The target was a cupin type-2 domain-containing protein from Prochlorococcus, possibly a single domain of it, with this sequence: MKLKKFVPFCFLFIGTLALPQPSLAEEKIEVIPIIQSSKGLSGKNFNYLEGKPELRLLKVKIPVGLKTPIHTHPSPMLIHVTRGRLKHVRGEEINFFRAGDAFIESNNGGPHYVKNVGKKPAILHVGVVSVVGMPTAINK

The starting design was a 72-residue minibinder: QERLSDEELLRRAREWAREARAFDSGDDDDGEAAAIAAAALQEAYRKARELFRRNGNTELFLKFVENSSDVQ

This is the structural model for those sequences.
Amino acid sequence: MKLKKFVPFCFLFIGTLALPQPSLAEEKIEVIPIIQSSKGLSGKNFNYLEGKPELRLLKVKIPVGLKTPIHTHPSPMLIHVTRGRLKHVRGEEINFFRAGDAFIESNNGGPHYVKNVGKKPAILHVGVVSVVGMPTAINK
Amino acid sequence: QERLSDEELLRRAREWAREARAFDSGDDDDGEAAAIAAAALQEAYRKARELFRRNGNTELFLKFVENSSDVQ
């Protein structure tokens, strides 16, 4: 003979729920080198200029199918391609870059041009390590 | 070593460049397809440069680089 007991068995745990945290990946500061070199794309070493220092950060937009004039740089430069696809031509030296790539132009690399060979406008971010009064580029 | 004609040099270089561009099937410029295409084009032009040099025709290589179709 069995007695049935009541037991309201409704345990809602209404504890404090932690707020959702960002969990896309490990939560740490990452330092990922994009480019690190003492040589430019030509393979030549570069030197910092003497004079009153001036850093420049440029945004360069190249429409589809357009190319720069043939030019040189009197200052060392960091180039980060943030959109598009590029063909870089220095004499017989050809390099192809896409969004996410970077390269260095040395101040002794020689005449070159860059062409947008993609289907969209290209965007480059260019850091110039220069001096006051020095132009960013010299057209040939 | 036997030198190739200008026409044969250009035909081979154009074929390598065309094959390399076949990897470029996506709209995403920062994706894997874009990276593969960039690497394939780099290699195609490296092979073309060496072929033209070996045949004593660097001037024709420079013309190929200038006149090649890059957007397809």

The site lay mainly on the target's strands, where hydrophobic Val89, Ile94 and Phe96 sat among charged residues, including Arg85, Lys87, Arg98 and Lys115, with Glu92 on an adjoining loop. The binder met this surface with its second and third helices and an acidic loop. All structures and changes in binding described here were computed, not measured. Each trial was compared with the baseline, the best design up to that point.

## Trial 1: D70A

The binder's Asp70, on helix 3, formed salt bridges with the target's Lys87 and Lys115 and rested against Val117. Swapping it for alanine was predicted to weaken binding. The variant could not be placed reliably on the target, but removing a carboxylate from beside these lysines probably cost a favorable charge pairing.

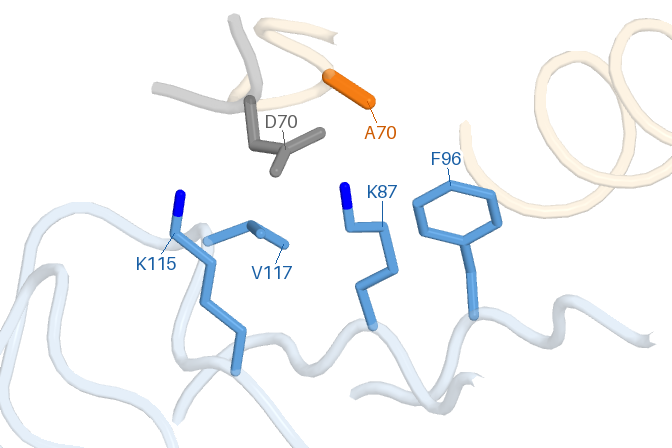
D70A near the target's Lys87, Lys115 and Val117, with the old side chain gray, the new one orange and target residues blue. Here and below, any dashes link polar atoms that lie close in one sampled model; the discussion ignores those that don't recur across predictions.

## Trial 2: V65L

Val65, also on the binder's helix 3, lay against the target's Val89 and Ile94, and its backbone hydrogen-bonded to Lys87. With leucine there, binding was predicted to weaken, and the binder's position became uncertain. Since leucine is also hydrophobic, shape was the likelier problem: a longer side chain may not have fitted so close to the strands.

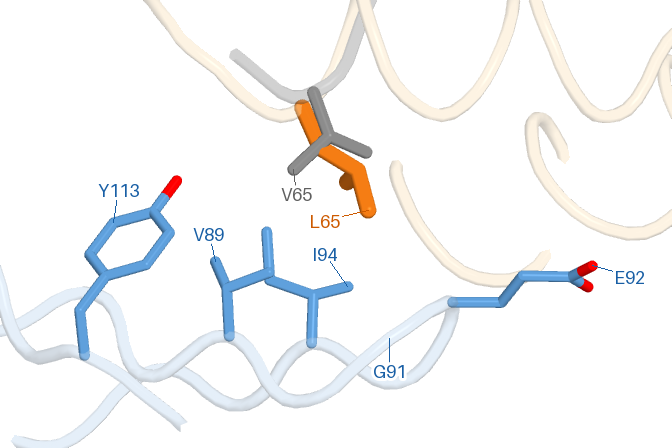
V65L with the target's Val89, Ile94 and nearby residues.

## Trial 3: Q42E and Y45E

On helix 2 of the binder, Gln42 hydrogen-bonded to the target's Asn95 and to the backbone of Ile94 and Phe96, while Tyr45 covered those same hydrophobic residues. Turning both into glutamate was predicted to weaken binding greatly. No dependable model of the complex emerged. Glutamate lacks both glutamine's donor group and tyrosine's ring, so either swap could have hurt, and their effects could not be separated.

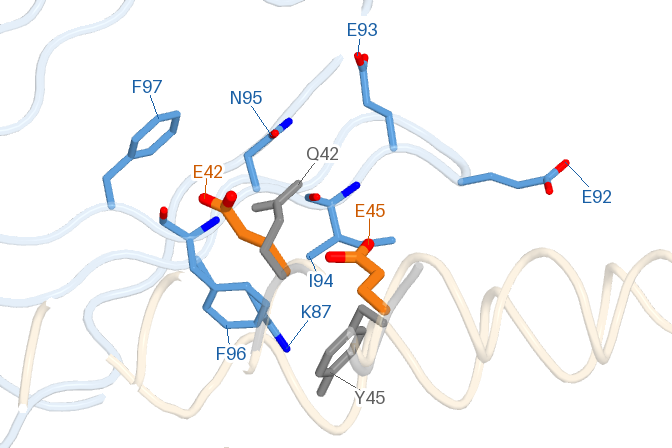
Q42E and Y45E laid onto the earlier design's pose, around the target's Ile94, Asn95 and Phe96.

## Trial 4: D24A

From the binder's acidic loop, Asp24 made a salt bridge to the target's Arg85. Alanine in its place was predicted to weaken binding sharply, leaving the binding mode unresolved. The size of the loss suggested that this charge pair helped anchor the loop.

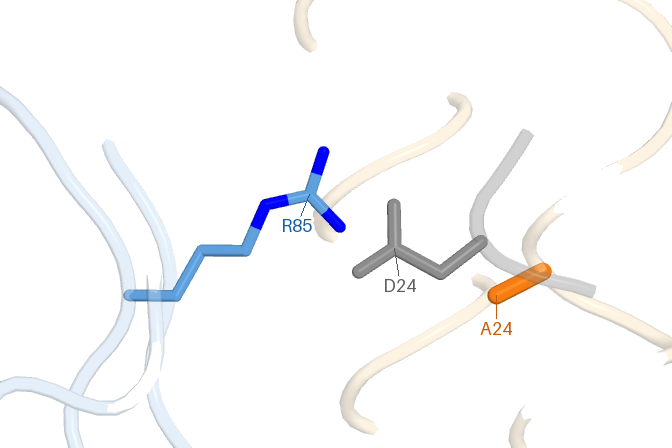
D24A laid onto the earlier design's pose, beside the target's Arg85.

## Trial 5: E66K

The binder's Glu66, on helix 3, paired with the target's Lys67 and hydrogen-bonded to Tyr113. Reversing its charge was predicted to weaken binding by a large margin. The model gave no trustworthy contacts, but a lysine facing another lysine would plausibly replace attraction with repulsion.

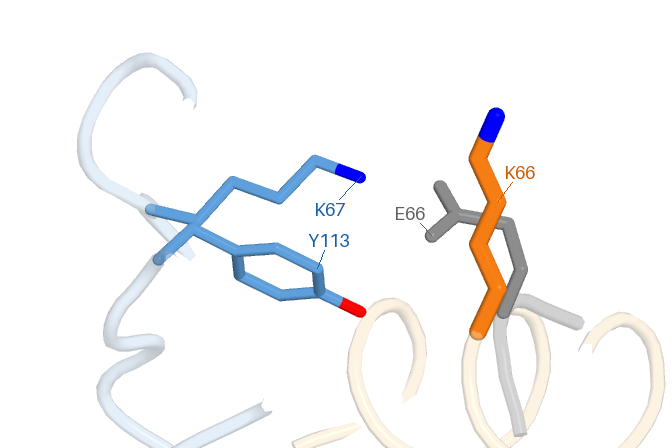
E66K laid onto the earlier design's pose, with the target's Lys67 and Tyr113.

## Trial 6: L62T

Leu62 of the binder's helix 3 leaned on the target's loop at Gly91 and Glu92. The swap to threonine was predicted to weaken binding. The docking was too uncertain to show why, though threonine, being shorter and more polar, may have matched that loop less well than leucine.

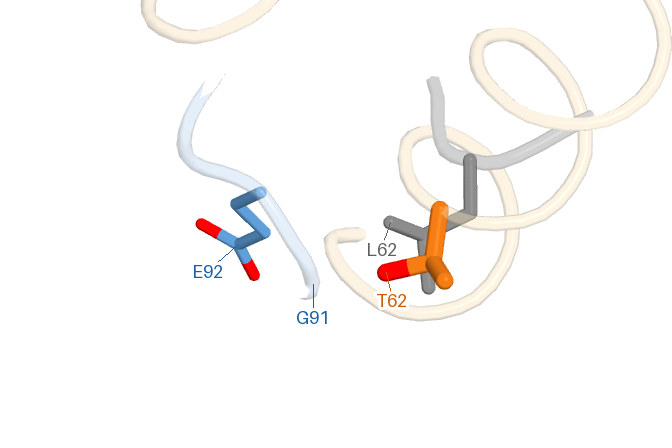
L62T next to the target's Gly91 and Glu92.

## Trial 7: L41V

The binder's Leu41 reached from helix 2 to the ring of the target's Phe96. Shortening it to valine was predicted to weaken binding, and the variant found no well-defined position. Valine may simply have fallen short of the ring.

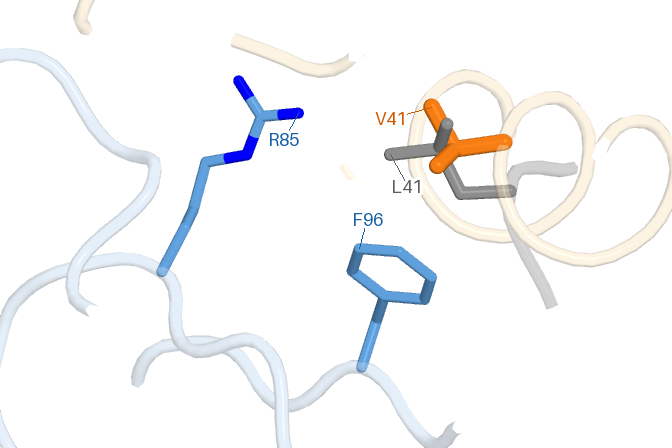
L41V with the target's Arg85 and Phe96.

## Trial 8: A35E

Ala35, on the binder's helix 2, only grazed the target's Arg98. A glutamate here was predicted to weaken binding. Without a reliable complex the cause stayed unclear, but placing an acid near an arginine was evidently not enough to improve the prediction.

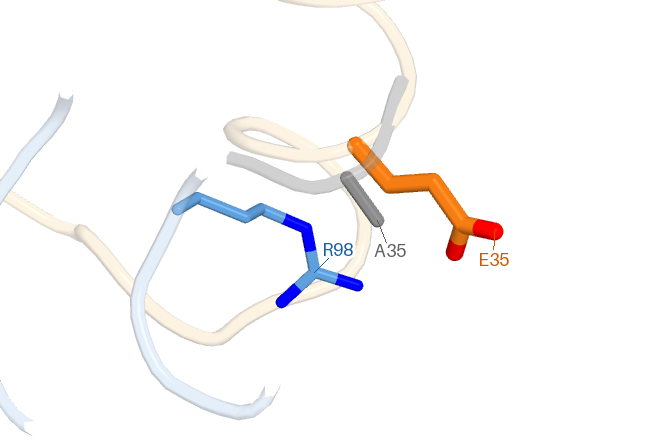
A35E beside the target's Arg98.

## Trial 9: Y45F

This swap removed only the hydroxyl from the binder's Tyr45, whose ring lay on the target's Ile94 and Phe96. The change was predicted to weaken binding severely, and the arrangement of the complex became doubtful. The starting contacts did not explain this, since they showed no hydrogen bond from the hydroxyl.

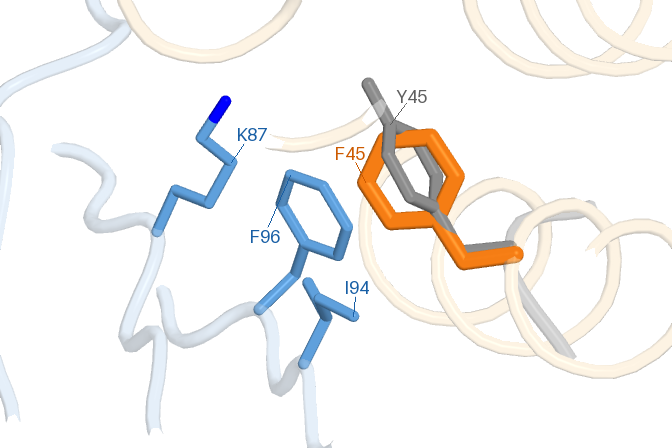
Y45F laid onto the earlier design's pose, with the target's Lys87, Ile94 and Phe96.

## Trial 10: A38V

The binder's Ala38, on helix 2, made only glancing contact with the target's Phe96 and Arg98. Enlarging it to valine was predicted to strengthen binding, and this design became the baseline.

Val38 sat snugly against both residues, its extra methyl groups probably filling space that alanine had left open. Elsewhere the binder's Tyr45 came to rest on the target's Lys87, and the binder's Ser68 hydrogen-bonded to that lysine. In exchange, the binder's Asp29 let go of the target's Gly84 and Arg85, and its Gln42 lost the hydrogen bond to Asn95.

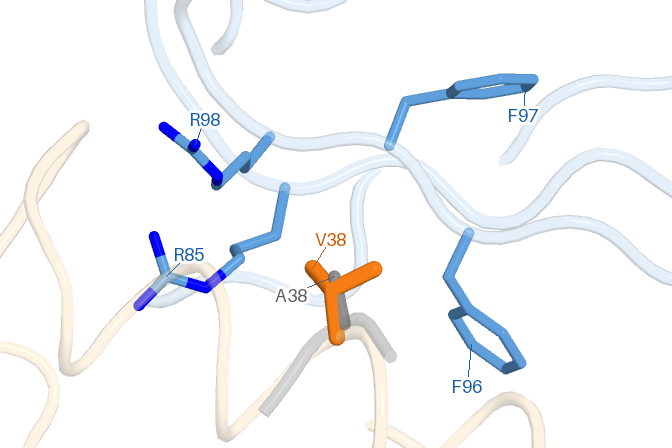
A38V among the target's Arg85, Phe96, Phe97 and Arg98.

## Trial 11: S68D

In the baseline carrying A38V, Ser68 on helix 3 hydrogen-bonded to the target's Lys87. Aspartate at this position was predicted to strengthen binding, so the swap was carried forward.

Asp68 itself hardly contacted Lys87. Instead, the binder's Tyr45 gained a hydrogen bond to that lysine, while its Ala35 drew away from the target's Arg98. The benefit may have come from the tyrosine's new bond, or from added negative charge near a basic patch.

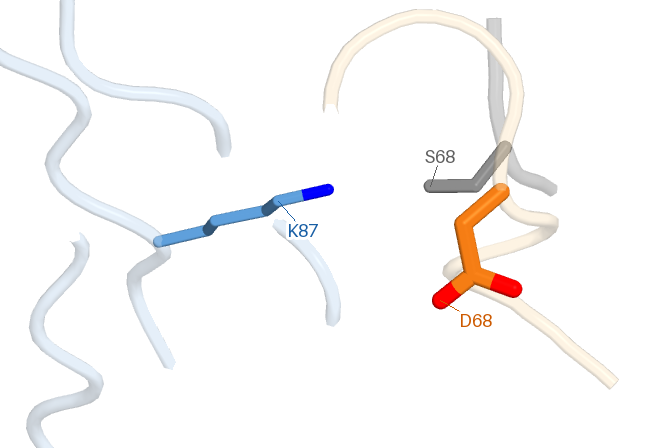
S68D beside the target's Lys87.

## Trial 12: Y45F and L62Y

The binder's Tyr45 now hydrogen-bonded to the target's Lys87 as well as lying against it, Ile94 and Phe96. The binder's Leu62 still leaned on the target's Gly91 and Glu92. Together, phenylalanine at 45 and tyrosine at 62 were predicted to weaken binding, and neither was kept.

Both new rings retained their predecessors' packing partners, but Phe45 could not hydrogen-bond to Lys87. The binder's Gln42 regained its bond to the target's Asn95, and its Asp68 formed a salt bridge with Lys87, apparently without compensating. The missing hydroxyl was a plausible cause, though the bulkier residue at 62 could also have contributed.

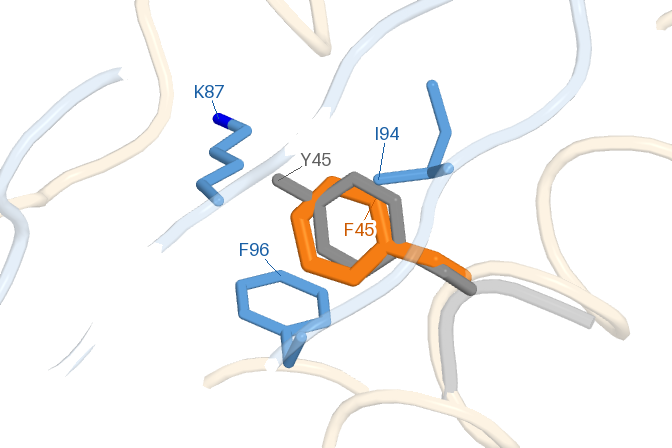
Y45F with the target's Lys87, Ile94 and Phe96.

## Trial 13: D29E and S69D

In this baseline, Asp29 in the binder's acidic loop touched the target's Gly84 and made a backbone-to-backbone hydrogen bond with Ala99. Ser69, on the binder's helix 3, had no lasting contact with the target. The pair of swaps was predicted to strengthen binding, and both joined A38V and S68D in the baseline.

Asp69 formed salt bridges with the target's Lys87 and Lys115 and nestled against Val117, much as Asp70 had at the start. Glu29 merely brushed the target's Lys120. The binder's loop also shifted: Asp28 traded a backbone hydrogen bond to the target's Arg85 for a salt bridge, while Ser25 and Asp27 lost backbone bonds to the target's Lys119 and Lys120. Better charge pairing in either region could account for the gain, and neither swap was tested alone.

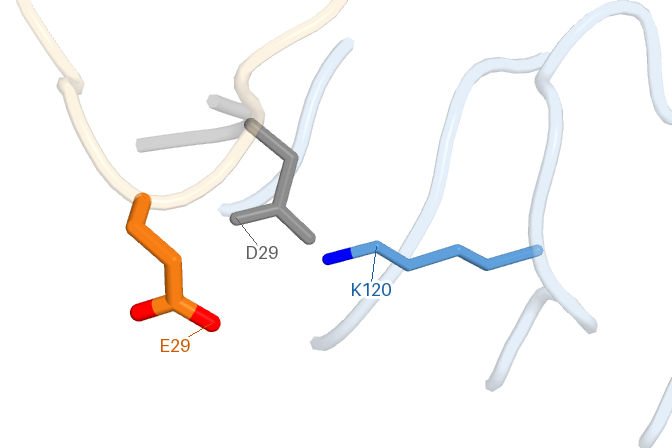
D29E near the target's Lys120, with the old binder laid onto the new pose.

## Trial 14: Y45F

Y45F was tried alone on the updated baseline, where the binder's Tyr45 still hydrogen-bonded to the target's Lys87 and contacted it along with Ile94 and Phe96. Binding was predicted to weaken.

Phe45 stayed on Ile94 and Phe96 but lost Lys87 altogether. Tyrosine probably suited this spot because its ring covered the hydrophobic patch while its polar tip met the lysine, although that bond had not appeared in the starting design, where the same swap also hurt.

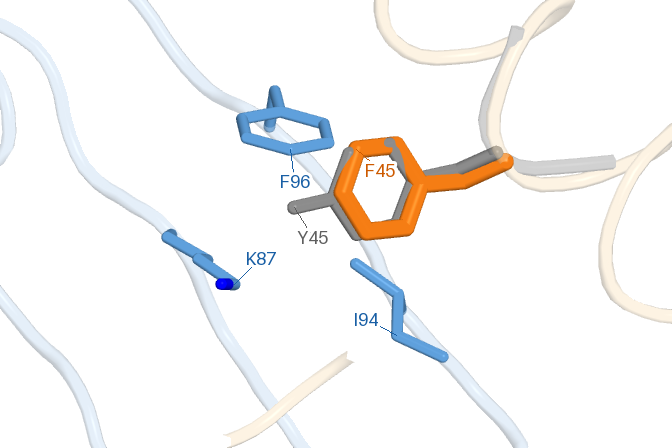
Y45F alongside the target's Lys87, Ile94 and Phe96.

## Trial 15: Q42T and Y45F

The binder's Gln42 hydrogen-bonded to the target's backbone at Ile94 and Phe96, and its Tyr45 spanned those residues and Lys87. Threonine at 42 combined with phenylalanine at 45 was predicted to weaken binding, so the baseline stood.

Thr42 kept the bond to Phe96 and lay against the target's Asn95, but no longer bonded to Ile94. Phe45 again lost Lys87. Elsewhere, the binder's Asp27 and Asp68 gained salt bridges to the target's Lys120 and Lys87 respectively, its Val38 reached Phe97, and its Asp69 packed less closely against Lys87. Because Y45F was unfavorable alone, the threonine's own effect remained uncertain.

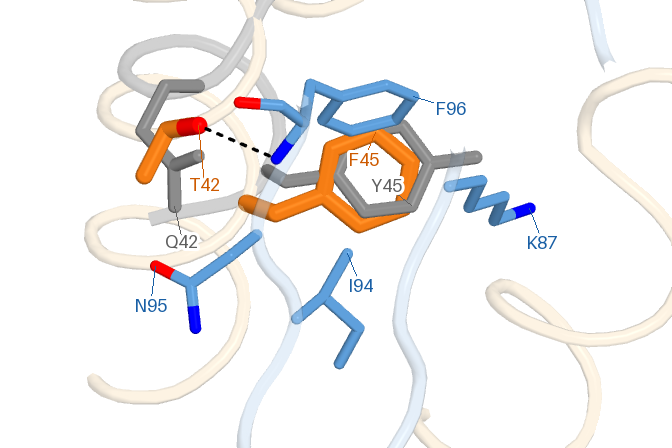
Q42T and Y45F with the target's Lys87, Ile94, Asn95 and Phe96.

## Trial 16: D6N

Asp6, on the binder's helix 1, had no persistent contact with the target. Its swap to asparagine was predicted to leave binding about the same and was not adopted.

Asn6 also stayed clear of the target, which probably explained the indifference. The binder's Asp28 and Val38 picked up contacts with the target's Gly84 and Phe97 respectively, and its Glu66 lost the salt bridge to Lys67, with little net effect.

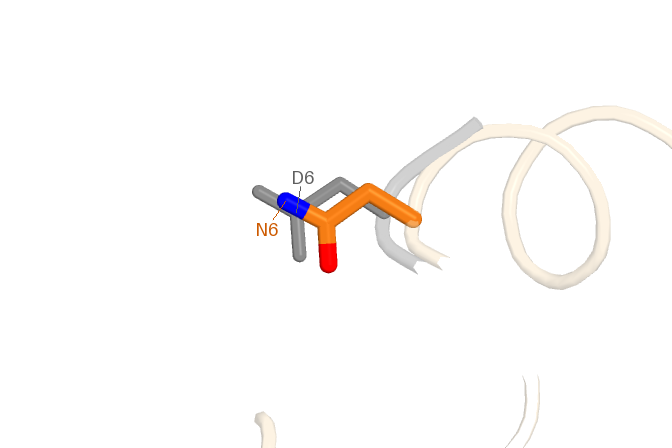
D6N, with no target residue close enough to be drawn.

## What the predictions favored

The best design came from trial 13 and carried D29E, A38V, S68D and S69D. It was predicted to bind far more strongly than the starting design, with a confidently modelled interface.

Its sequence was: QERLSDEELLRRAREWAREARAFDSGDDEDGEAAAIAVAALQEAYRKARELFRRNGNTELFLKFVENDDDVQ

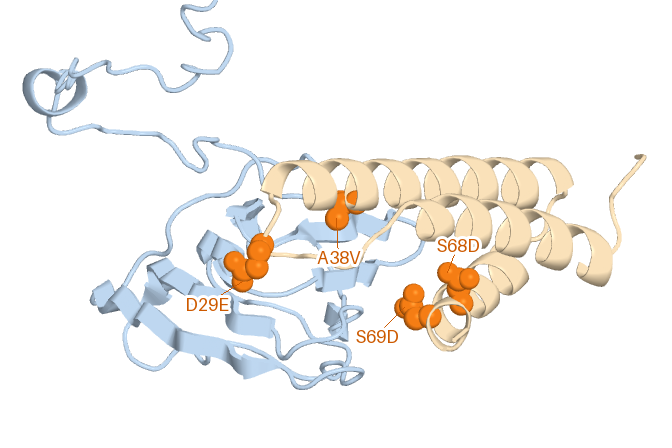
The whole final complex, with the target pale blue, the binder pale orange and side chains that differ from the start as orange spheres.

At the center, the predictions favored closely fitted hydrophobic side chains: the binder's Val38 and Leu41 on the target's Phe96, and its Val65 on Val89 and Ile94. Binder position 45 called for tyrosine, joining that patch to the target's Lys87. The binder's Gln42 hydrogen-bonded to the strand backbone, and its Leu62 lay against the target's Glu92.

Around this core, the predictions favored complementary charge. The binder's Asp24 and Asp28 paired with the target's Arg85, Glu66 with Lys67, Asp69 with Lys87 and Lys115, and Asp70 with Lys115, while aspartate at 68 helped without a close contact. The target's Glu92 was met by the binder's Arg49, Arg53, Thr58 and Phe61, none of which was varied.

The predictions argued against stripping the binder's acids at 24 or 70, reversing the charge at 66, or adding glutamate at 35 or at 42 and 45 together. They also disfavored threonine at 62 and even conservative changes in the core: valine at 41, leucine at 65 and, repeatedly, phenylalanine at 45.